The target was nucleoid-associated protein J4F34_03695 from a Gemmatimonadota bacterium.

Target sequence: MTNIQQLMKVGQQLQARMQELQDTLQSEELSASSGGGMVTARVTGRGDLKGISIDREVVDPDDPEMLEDLIVAAVTEAQRRARDFSEERMRGASGGLPLSFPGLV

Starting antibody Fv, with its heavy and light chains each numbered sequentially: VH: QVQLQQSGPELVRPGASVKMSCKASGYTEDLVTAHWVKQRPGQALEWIGMILPVYDKATLNQKFRGKATLNVDKSSNTAYMQLSSLTSEDSAVYYCARRIKELYYWGQGTTLTVSS VL: DIQMTQSPASLSASVGETVTITCRASENIKKYVTWYQQKQGKSPQLLVYNADTLAEGVPSRFSGSGSGTQFSLKINSLQPEDFGGYFCQHDYDRYSTFGGGTKLEVK

Computed backbone of the complex, before any changes:
């Protein structure tokens, strides 16, 4: 087997592992909270937002900015955790080579 | 395992102010909402208000605006309530309660006596 | 401002009887009602939350029911330790209101 043929075989194995990774990431759920648990965001391993839970004590019609800030904080942290999760899984699938796929956070 | 310890009894003169504390222990990670409740002898519980520690933001029963001021010290997980311009109507037991999820945990109460 | 109207204000009953205490909310508060027992000189003790969920360690003779504007606390087969005060509370939003209370006395 030539060096080029070996590199192409490694590329095909990597492609198969990346496909498996895509399926796994979409089925995984990660979450983060803000405000001492008052807002919780849930995302997929790809970082797609699945849902938000809000405690009614932080719902103040006269101060929507407080709730907005809590939502942004929870979603941002959940997506950061998804990014870290996907990068670690991607590193394992690539044998340590850094790779990125379209649609990952 | 959550325990709330309120400050001791207070005897004060009319026109004075008093500051009460409510320290939570056994719950060290999350800042939780603190509620304050008044109960005069033989009477119903009366909600004073609550404070959200994350923004140091109080919501008060309108009856207690100008009477009660709520604060929290996040580092010690201690909630405070100050009552001002005291009259005999303010003589009561004052409870703190902490809401965690849907559960309320109550302190032992602080007795305030306002006498001339 | 959501009001909680609790009845009766006082109630006499014997050990072994079944009693029901009610609270009516002035507005639809879904199931955001909490029930407490309060012994004289003591802090309130949680009995029921979310209208019908029994708190841990509370005897099964206690039950809560209702939604919307009508809520009940039922105590089956009263025991001597059940005599005392009972309160309902709403926390439907960032505000809260207590019912006027019920004094349950031994007949």
């Amino acid at each position: 087997m030539t060096n080029i043929q070996q590199l192409m075989k490694v590329g095909q194995q990597l492609q198969a592992r990346m496909q498996e990774l895509q399926d796994t990431l979409q089925s995984e759920e990660l979450s983060a909270s803000s405000g001492g648990g008052m807002v919780t965001a849930r995302v997929t391993g790809r970082g797609d937002l699945k849902g938000i839970s809000i405690d009614r004590e932080v719902v103040d019609p006269d101060d929507p900015e407080m709730l907005e800030d809590l939502i942004v904080a929870a979603v941002t942290e959940a997506q950061r955790r998804a990014r870290d999760f996907s990068e670690e899984r991607m590193r394992g699938a690539s044998g340590g080579l850094p790779l990125s796929f379209p649609g990952l956070v | 395992q959550v325990q709330l310890q309120q400050s001791g009894p207070e005897l004060v003169r009319p026109g004075a102010s008093v500051k009460m504390s409510c320290k939570a222990s056994g719950y060290t990670e999350d800042l939780v909402t603190a509620h304050w409740v008044k109960q005069r002898p033989g009477q119903a519980l009366e909600w004073i208000g609550m404070i959200l520690p994350v923004y140091d933001k109080a919501t008060l029963n309108q009856k207690f605006r100008g009477k009660a001021t709520l604060n929290v010290d996040k580092s010690s997980n201690t909630a405070y309530m100050q009552l001002s311009s005291l009259t005999s109507e303010d003589s009561a037991v004052y409870y703190c309660a902490r809401r965690i999820k849907e559960l309320y945990y109550w302190g032992q109460g602080t007795t305030l006596t306002v006498s001339s | 401002d959501i009001q909680m109207t609790q009845s009766p204000a006082s109630l006499s009953a014997s050990v072994g009887e079944t009693v029901t205490i009610t609270c009516r909310a002035s507005e639809n508060i879904k199931k955001y009602v909490t029930w407490y027992q309060q012994k004289q000189g003591k802090s309130p003790q949680l009995l029921v939350y979310n209208a019908d969920t029994l708190a841990e360690g509370v005897p099964s003779r206690f039950s809560g029911s209702g939604s919307g504007t009508q809520f009940s606390l039922k105590i089956n087969s009263l025991q001597p330790e059940d005599f005392g005060g009972y309160f309902c509370q709403h926390d439907y939003d960032r505000y809260s209101t207590f019912g006027g209370g019920t004094k349950l006395e031994v007949k």

All structures and binding effects described here were predicted, and none was measured.

Round 1 changed heavy valine 32 to glycine and heavy valine 54 to phenylalanine. The first valine had no stable target contact, while the second, in CDR-H2, lay against target Gly35. Predicted affinity was higher, and this became the running best. Heavy Phe54 covered target Gly35 and Gly36, and heavy Gly32 grazed target Met38. Glycines leave their backbone exposed, which plausibly suited a flat ring, although either mutation could have contributed.

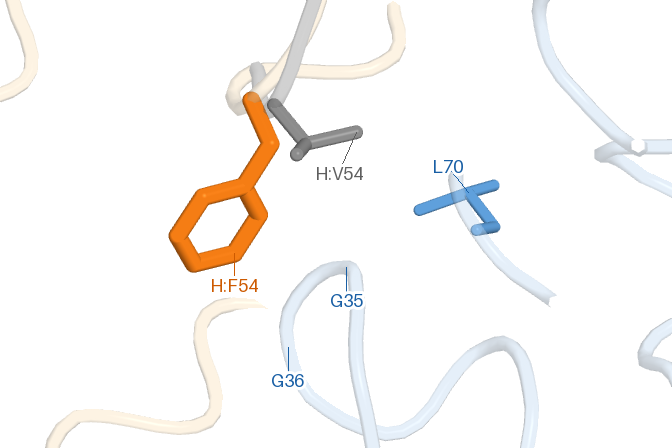
Heavy valine 54 to phenylalanine near target Gly35, Gly36 and Leu70, with the old side chain gray, the new one orange and target residues blue. The close-ups each come from a single predicted structure, whose polar contacts are dashed; the text follows the consensus of the predictions, so the two can differ.

In round 2, heavy aspartate 30 to tyrosine was paired with light arginine 94 to threonine. The aspartate had touched target Gly36; the arginine, in CDR-L3, had lain against target Glu57, hydrogen-bonded to the Val59 backbone and formed a salt bridge with Asp60. The variant scored below the running best and was dropped. Heavy Tyr30 reached target Gly36 and Gly37, but light Thr94 kept only target Glu57. Losing the charge pair probably outweighed the added packing.

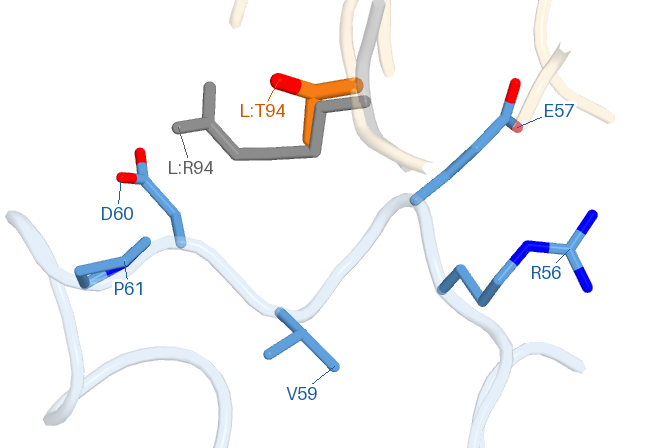
Light arginine 94 to threonine, with target Glu57, Val59 and Asp60.

Round 3 combined heavy aspartate 30 to threonine, heavy histidine 35 to tyrosine, heavy phenylalanine 54 to histidine and light arginine 94 to histidine. The aspartate and phenylalanine had rested on the target's glycine loop, the histidine had hydrogen-bonded to target Glu57, and the arginine had paired with target Asp60. The set was expected to reduce affinity and was not kept. Heavy Tyr35 still bonded to target Glu57 and heavy His54 bonded to the backbone of target Gly36. The arginine's salt bridge vanished, however, along with some nearby packing, and either loss may have mattered.

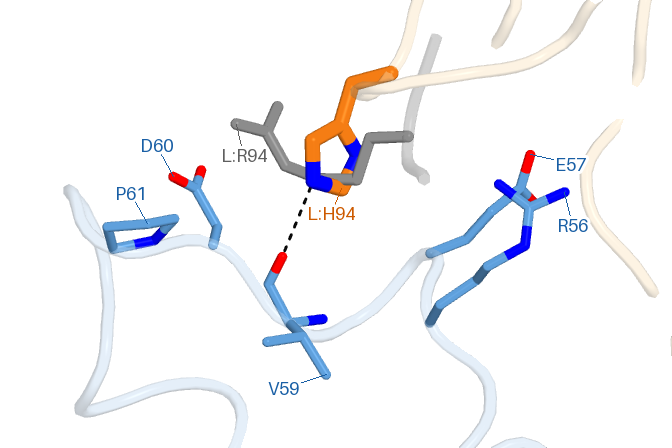
Light arginine 94 to histidine, with target Glu57, Val59 and Asp60.

Round 4 brought heavy tyrosine 55 to asparagine and light aspartate 91 to serine. The tyrosine had contacted the target's helical Met66 and Leu70, and the aspartate had held target Arg56 through a salt bridge and a backbone hydrogen bond. The pair scored above the running best and replaced it. Heavy Asn55 retained target Met66, and light Ser91 had no consistent contact in this model. Meanwhile heavy Phe54 left target Gly36 and gained Asp69, Leu70 and Ala73, suggesting that a smaller neighbor let its ring reach the helix.

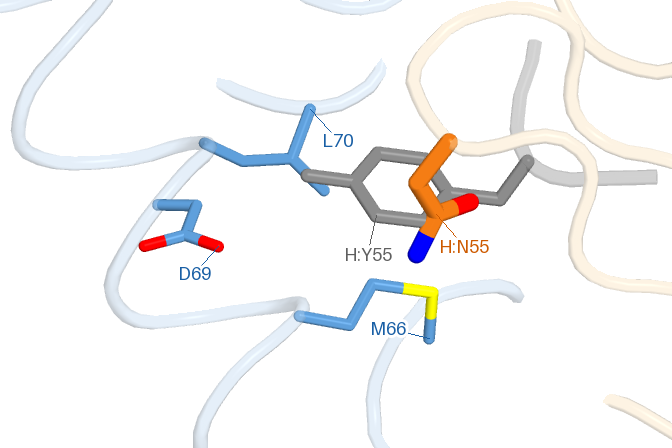
Heavy tyrosine 55 to asparagine beside target Met66, Asp69 and Leu70.

Round 5 made four heavy-chain mutations: leucine 31 to glutamate, threonine 33 to serine, aspartate 56 to glycine and glutamate 102 to aspartate. The leucine had brushed target Gly35 and Gly36, the threonine had hydrogen-bonded to target Glu57, and the other two lacked stable contacts in the running best. Together they were expected to enhance affinity, and all were carried forward. Heavy Glu31 and Gly32 now made backbone-to-backbone hydrogen bonds with target Gly36, heavy Ser33 preserved the bond to target Glu57, and heavy Asp102 formed a salt bridge with target Arg56. Heavy Gly56 stayed unengaged, while heavy Phe54 traded target Asp69 and Ala73 for Met66. Better seating of CDR-H1 and the charge pair were plausible causes, though no mutation was isolated.

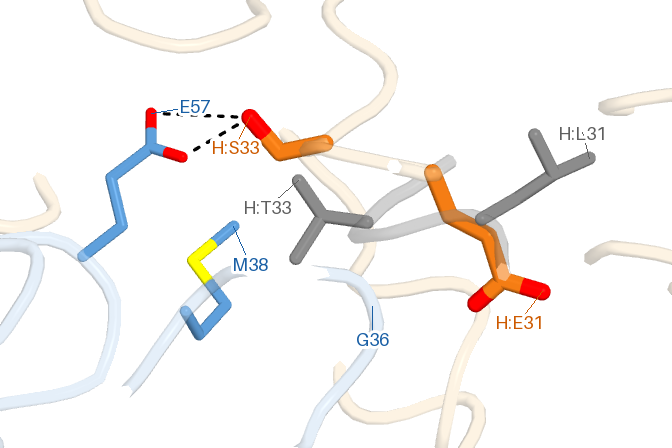
Heavy threonine 33 to serine and leucine 31 to glutamate, with target Gly36, Met38 and Glu57.

Round 6 tried heavy isoleucine 100 to phenylalanine and light aspartate 93 to asparagine. The isoleucine had no regular partner, and the aspartate only skimmed target Arg56 and Glu57. Predicted affinity was about the same, so the running best stood. Both replacements remained just as peripheral, which probably explained the indifference.

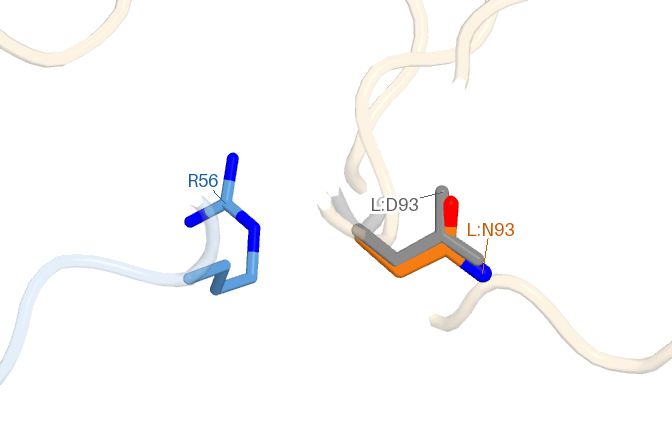
Light aspartate 93 to asparagine near target Arg56.

Round 7 changed heavy aspartate 30 to threonine and heavy phenylalanine 54 to leucine. By then the aspartate touched target Gly37, and the ring spanned target Gly35, Val58, Met66 and Leu70. Predicted affinity was lower, and the pair was discarded. Heavy Leu54 reached only target Gly35, heavy Thr30 grazed target Gly36, and the CDR-H1 backbone bonds were lost. Leucine seemed too small to bridge loop and helix.

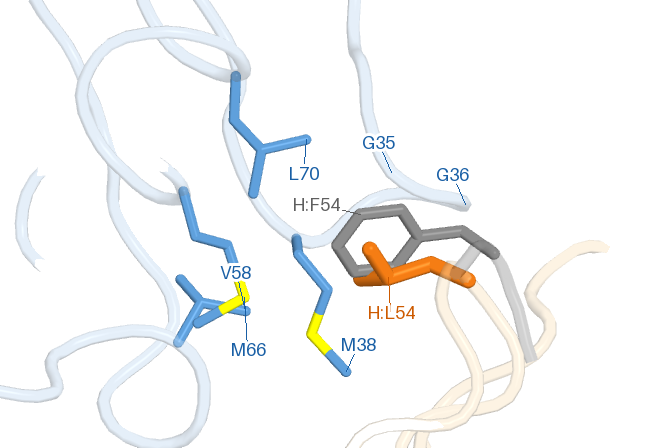
Heavy phenylalanine 54 to leucine among target Gly35, Val58, Met66 and Leu70.

In round 8, heavy alanine 58 to valine accompanied heavy isoleucine 100 to phenylalanine, both at sites without lasting target contacts. The variant scored about level with the running best and was not adopted. Heavy Val58 found no partner and heavy Phe100 merely brushed target Gly36, so the extra bulk apparently buried little.

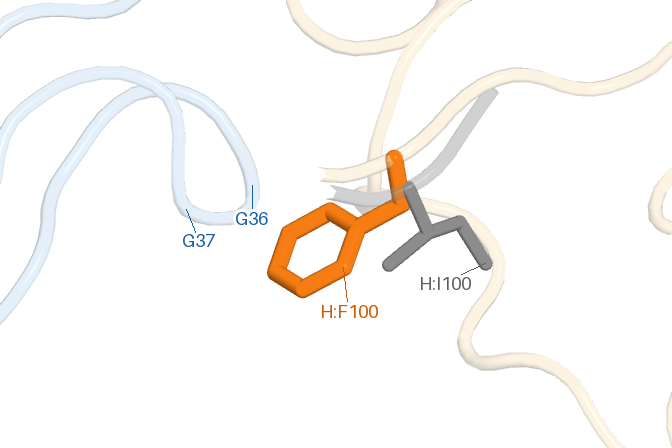
Heavy isoleucine 100 to phenylalanine near target Gly36 and Gly37.

Round 9 paired heavy isoleucine 100 to phenylalanine with heavy leucine 103 to isoleucine. Neither CDR-H3 residue had steadily engaged the target. Predicted affinity was essentially unchanged, and the running best stayed. The new side chains also made no stable contact, suggesting that these positions tolerated hydrophobic swaps without profiting from them.

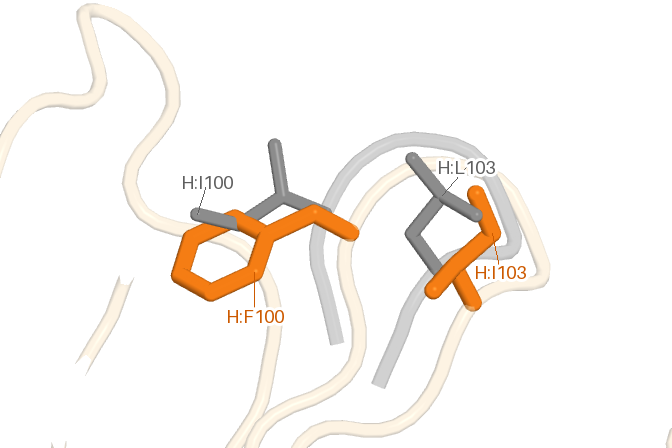
Heavy isoleucine 100 to phenylalanine and leucine 103 to isoleucine, with no target residue close enough to draw.

Round 10 changed heavy phenylalanine 54 to leucine and heavy asparagine 55 to tyrosine. The ring had bridged the target's loop and helix, while the asparagine by now only grazed target Met66. This design scored below the running best and was set aside. Heavy Tyr55 leaned on target Met66, but heavy Leu54 again kept only target Gly35. A ring next door apparently could not replace the one removed.

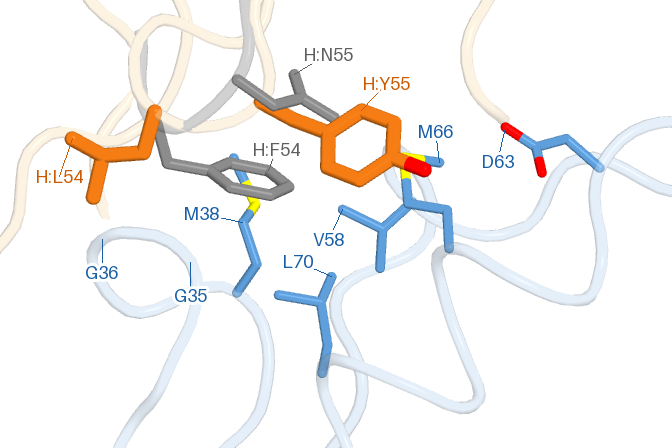
Heavy phenylalanine 54 to leucine and asparagine 55 to tyrosine, with target Gly35, Val58, Met66 and Leu70.

Round 11 introduced heavy phenylalanine 54 to tryptophan and light arginine 94 to valine, altering the ring between target Gly35, Val58, Met66 and Leu70 and the partner of target Asp60. Predicted affinity was much lower, and neither was kept. Heavy Trp54 lost target Val58, and light Val94 touched only target Glu57. A poorer ring fit and a missing salt bridge may have compounded each other.

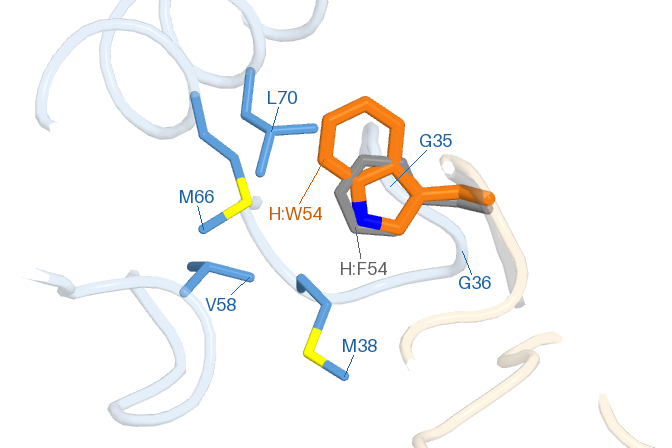
Heavy phenylalanine 54 to tryptophan among target Gly35, Val58, Met66 and Leu70.

Round 12 joined heavy asparagine 55 to tyrosine with light tyrosine 32 to phenylalanine. The old residues had respectively skimmed target Met66 and rested against target Arg56. The pair was expected to reduce affinity and was dropped. Heavy Tyr55 packed against target Met66 and light Phe32 still met target Arg56, so the contacts did not explain the decline.

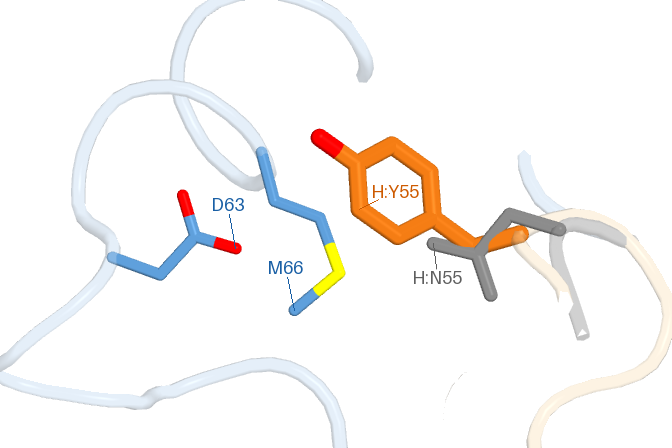
Heavy asparagine 55 to tyrosine beside target Asp63 and Met66.

Round 13 made four heavy-chain mutations: aspartate 30 to threonine, leucine 52 to proline, alanine 58 to valine and arginine 99 to tyrosine. The aspartate had touched target Gly37, the leucine target Met66, and the alanine nothing consistently; the arginine, in CDR-H3, had formed salt bridges with target Asp55 and Glu57. The variant scored far below the running best and was rejected. Heavy Tyr99 lay against target Glu57 with neither bridge, heavy Pro52 only brushed target Met38, and heavy Asp102 lost target Arg56. The broken charge network was a likely cause, though proline may also have disturbed CDR-H2.

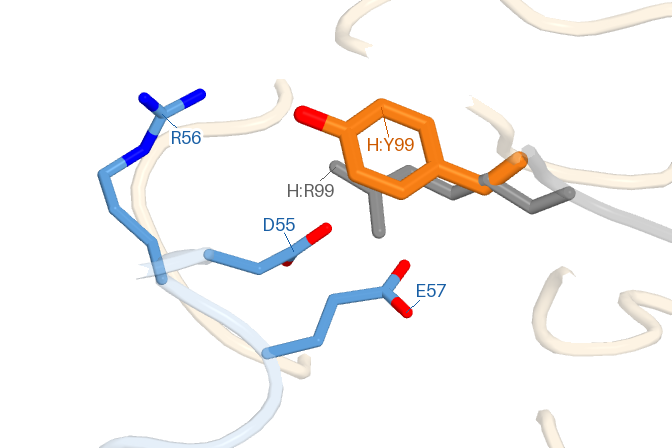
Heavy arginine 99 to tyrosine, with target Asp55, Arg56 and Glu57.

Round 14 combined heavy aspartate 30 to tyrosine, heavy phenylalanine 54 to tyrosine, heavy arginine 99 to glutamate and light serine 91 to glycine. On the target, the heavy residues had respectively contacted Gly37, the loop and helix surface, and Asp55 and Glu57; the serine by now hydrogen-bonded to target Arg56. Predicted affinity was far lower, leaving the running best in place. Heavy Glu99 put a negative charge beside both target acids, and repulsion probably contributed heavily. Heavy Tyr30 added target Gly36, heavy Tyr54 exchanged target Val58 for Met38, and light Gly91 kept only a backbone bond to target Arg56.

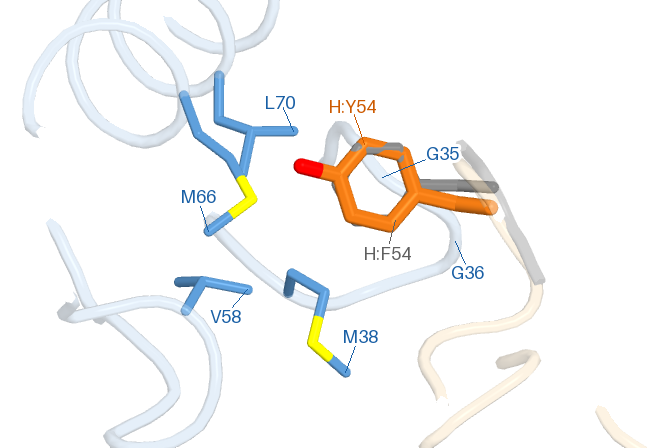
Heavy phenylalanine 54 to tyrosine among target Gly35, Met38, Val58, Met66 and Leu70.

Round 15 tested heavy phenylalanine 54 to tryptophan with light arginine 94 to lysine. The old ring had spanned the target's loop and helix, and the arginine had engaged target Glu57 and Asp60. These mutations were expected to reduce affinity sharply and were discarded. Light Lys94 preserved the salt bridge, but heavy Trp54 again missed target Val58, and contacts around target Arg56 rearranged, costing heavy Asp102 its bridge. Tryptophan was a reasonable suspect, although it was never tried with light Arg94 intact.

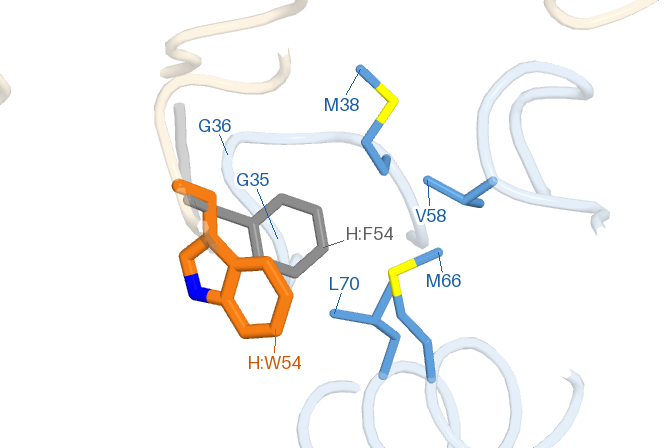
Heavy phenylalanine 54 to tryptophan, with target Gly35, Val58, Met66 and Leu70.

Round 16 changed heavy serine 33 to tyrosine and heavy arginine 99 to phenylalanine. Both had held target Glu57, and the arginine also target Asp55. The design scored far below the running best and was not retained. It could not be placed reliably on the target, so its contacts were unknown. Two bulky, uncharged rings may have crowded the acidic site while leaving its charge unmet.

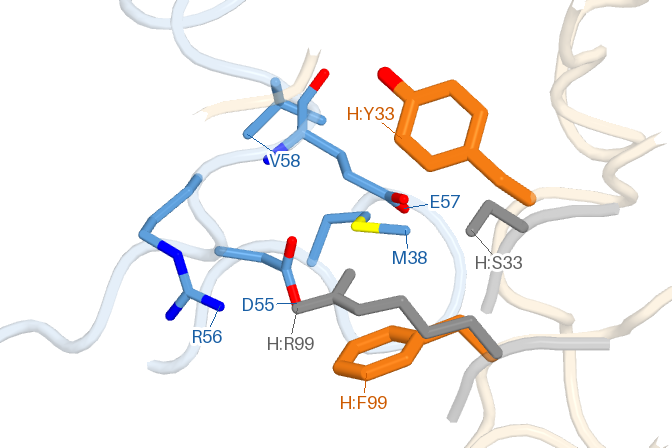
Heavy arginine 99 to phenylalanine and serine 33 to tyrosine, overlaid on the earlier design's pose near target Asp55, Arg56 and Glu57.

Round 17 brought heavy glycine 32 to leucine and heavy lysine 57 to phenylalanine. The glycine had bonded to the backbone of target Gly36, and the lysine had paired with target Asp60 and Asp63 while touching Met66. Predicted affinity was much lower, and both were dropped. Heavy Leu32 had no stable contact, and heavy Phe57 kept only target Met66. The lost salt bridges, the lost backbone bond or both could have been responsible.

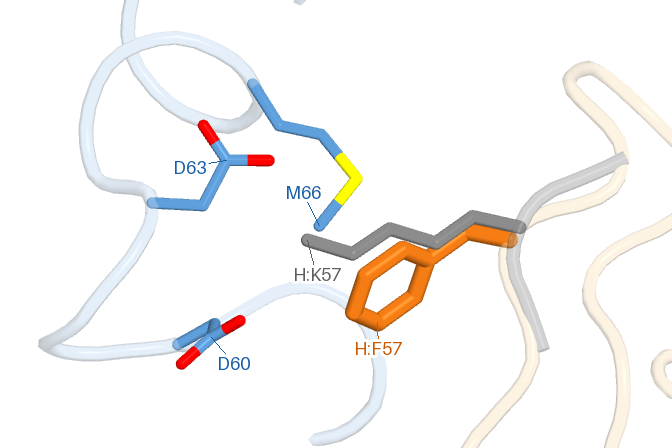
Heavy lysine 57 to phenylalanine beside target Asp60, Asp63 and Met66.

The overall best was the round 5 design, carrying the mutations of rounds 1, 4 and 5. Its predicted affinity was far higher than that of the start, and its interface was modelled with moderate confidence.

Final sequence: VH: QVQLQQSGPELVRPGASVKMSCKASGYTEDEGSAHWVKQRPGQALEWIGMILPFNGKATLNQKFRGKATLNVDKSSNTAYMQLSSLTSEDSAVYYCARRIKDLYYWGQGTTLTVSS VL: DIQMTQSPASLSASVGETVTITCRASENIKKYVTWYQQKQGKSPQLLVYNADTLAEGVPSRFSGSGSGTQFSLKINSLQPEDFGGYFCQHSYDRYSTFGGGTKLEVK

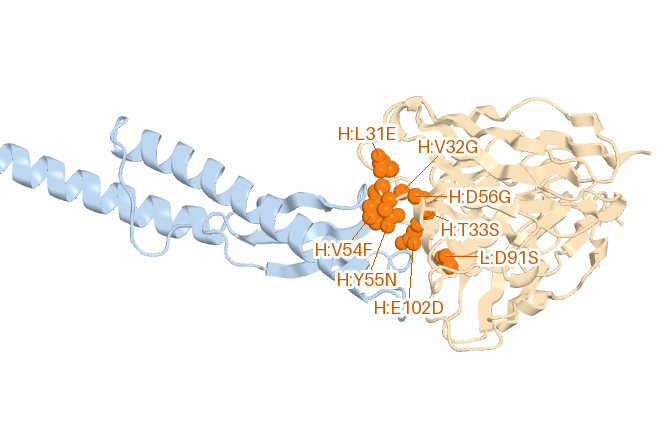
The whole final complex, with the target pale blue, the binder pale orange and side chains that differ from the start as orange spheres.

The predictions favored a binder that met the target's acidic loop with positive charges: heavy Arg99 for target Asp55 and Glu57, heavy Lys57 for target Asp60 and Asp63, and light Arg94 for target Asp60. Polar heavy Ser33 and His35 further secured target Glu57, while target Arg56 was met by acidic heavy Asp102, aromatic light Tyr32 and hydrogen bonds from light Ser91 and Tyr92. They also favored phenylalanine at heavy 54 to bridge the glycine loop and helix, flanked by hydrophobic heavy Leu52 and compact heavy Asn55, with heavy Glu31 and Gly32 bringing their backbone against target Gly36.

Designs that removed those positive charges, replaced heavy Phe54, restored tyrosine at heavy 55 or added bulk at heavy 32 or 33 all had lower predicted affinity, and hydrophobic swaps at heavy 58, 100 and 103 brought no predicted gain. Because mutations always came in groups, these preferences remained inferences from combinations.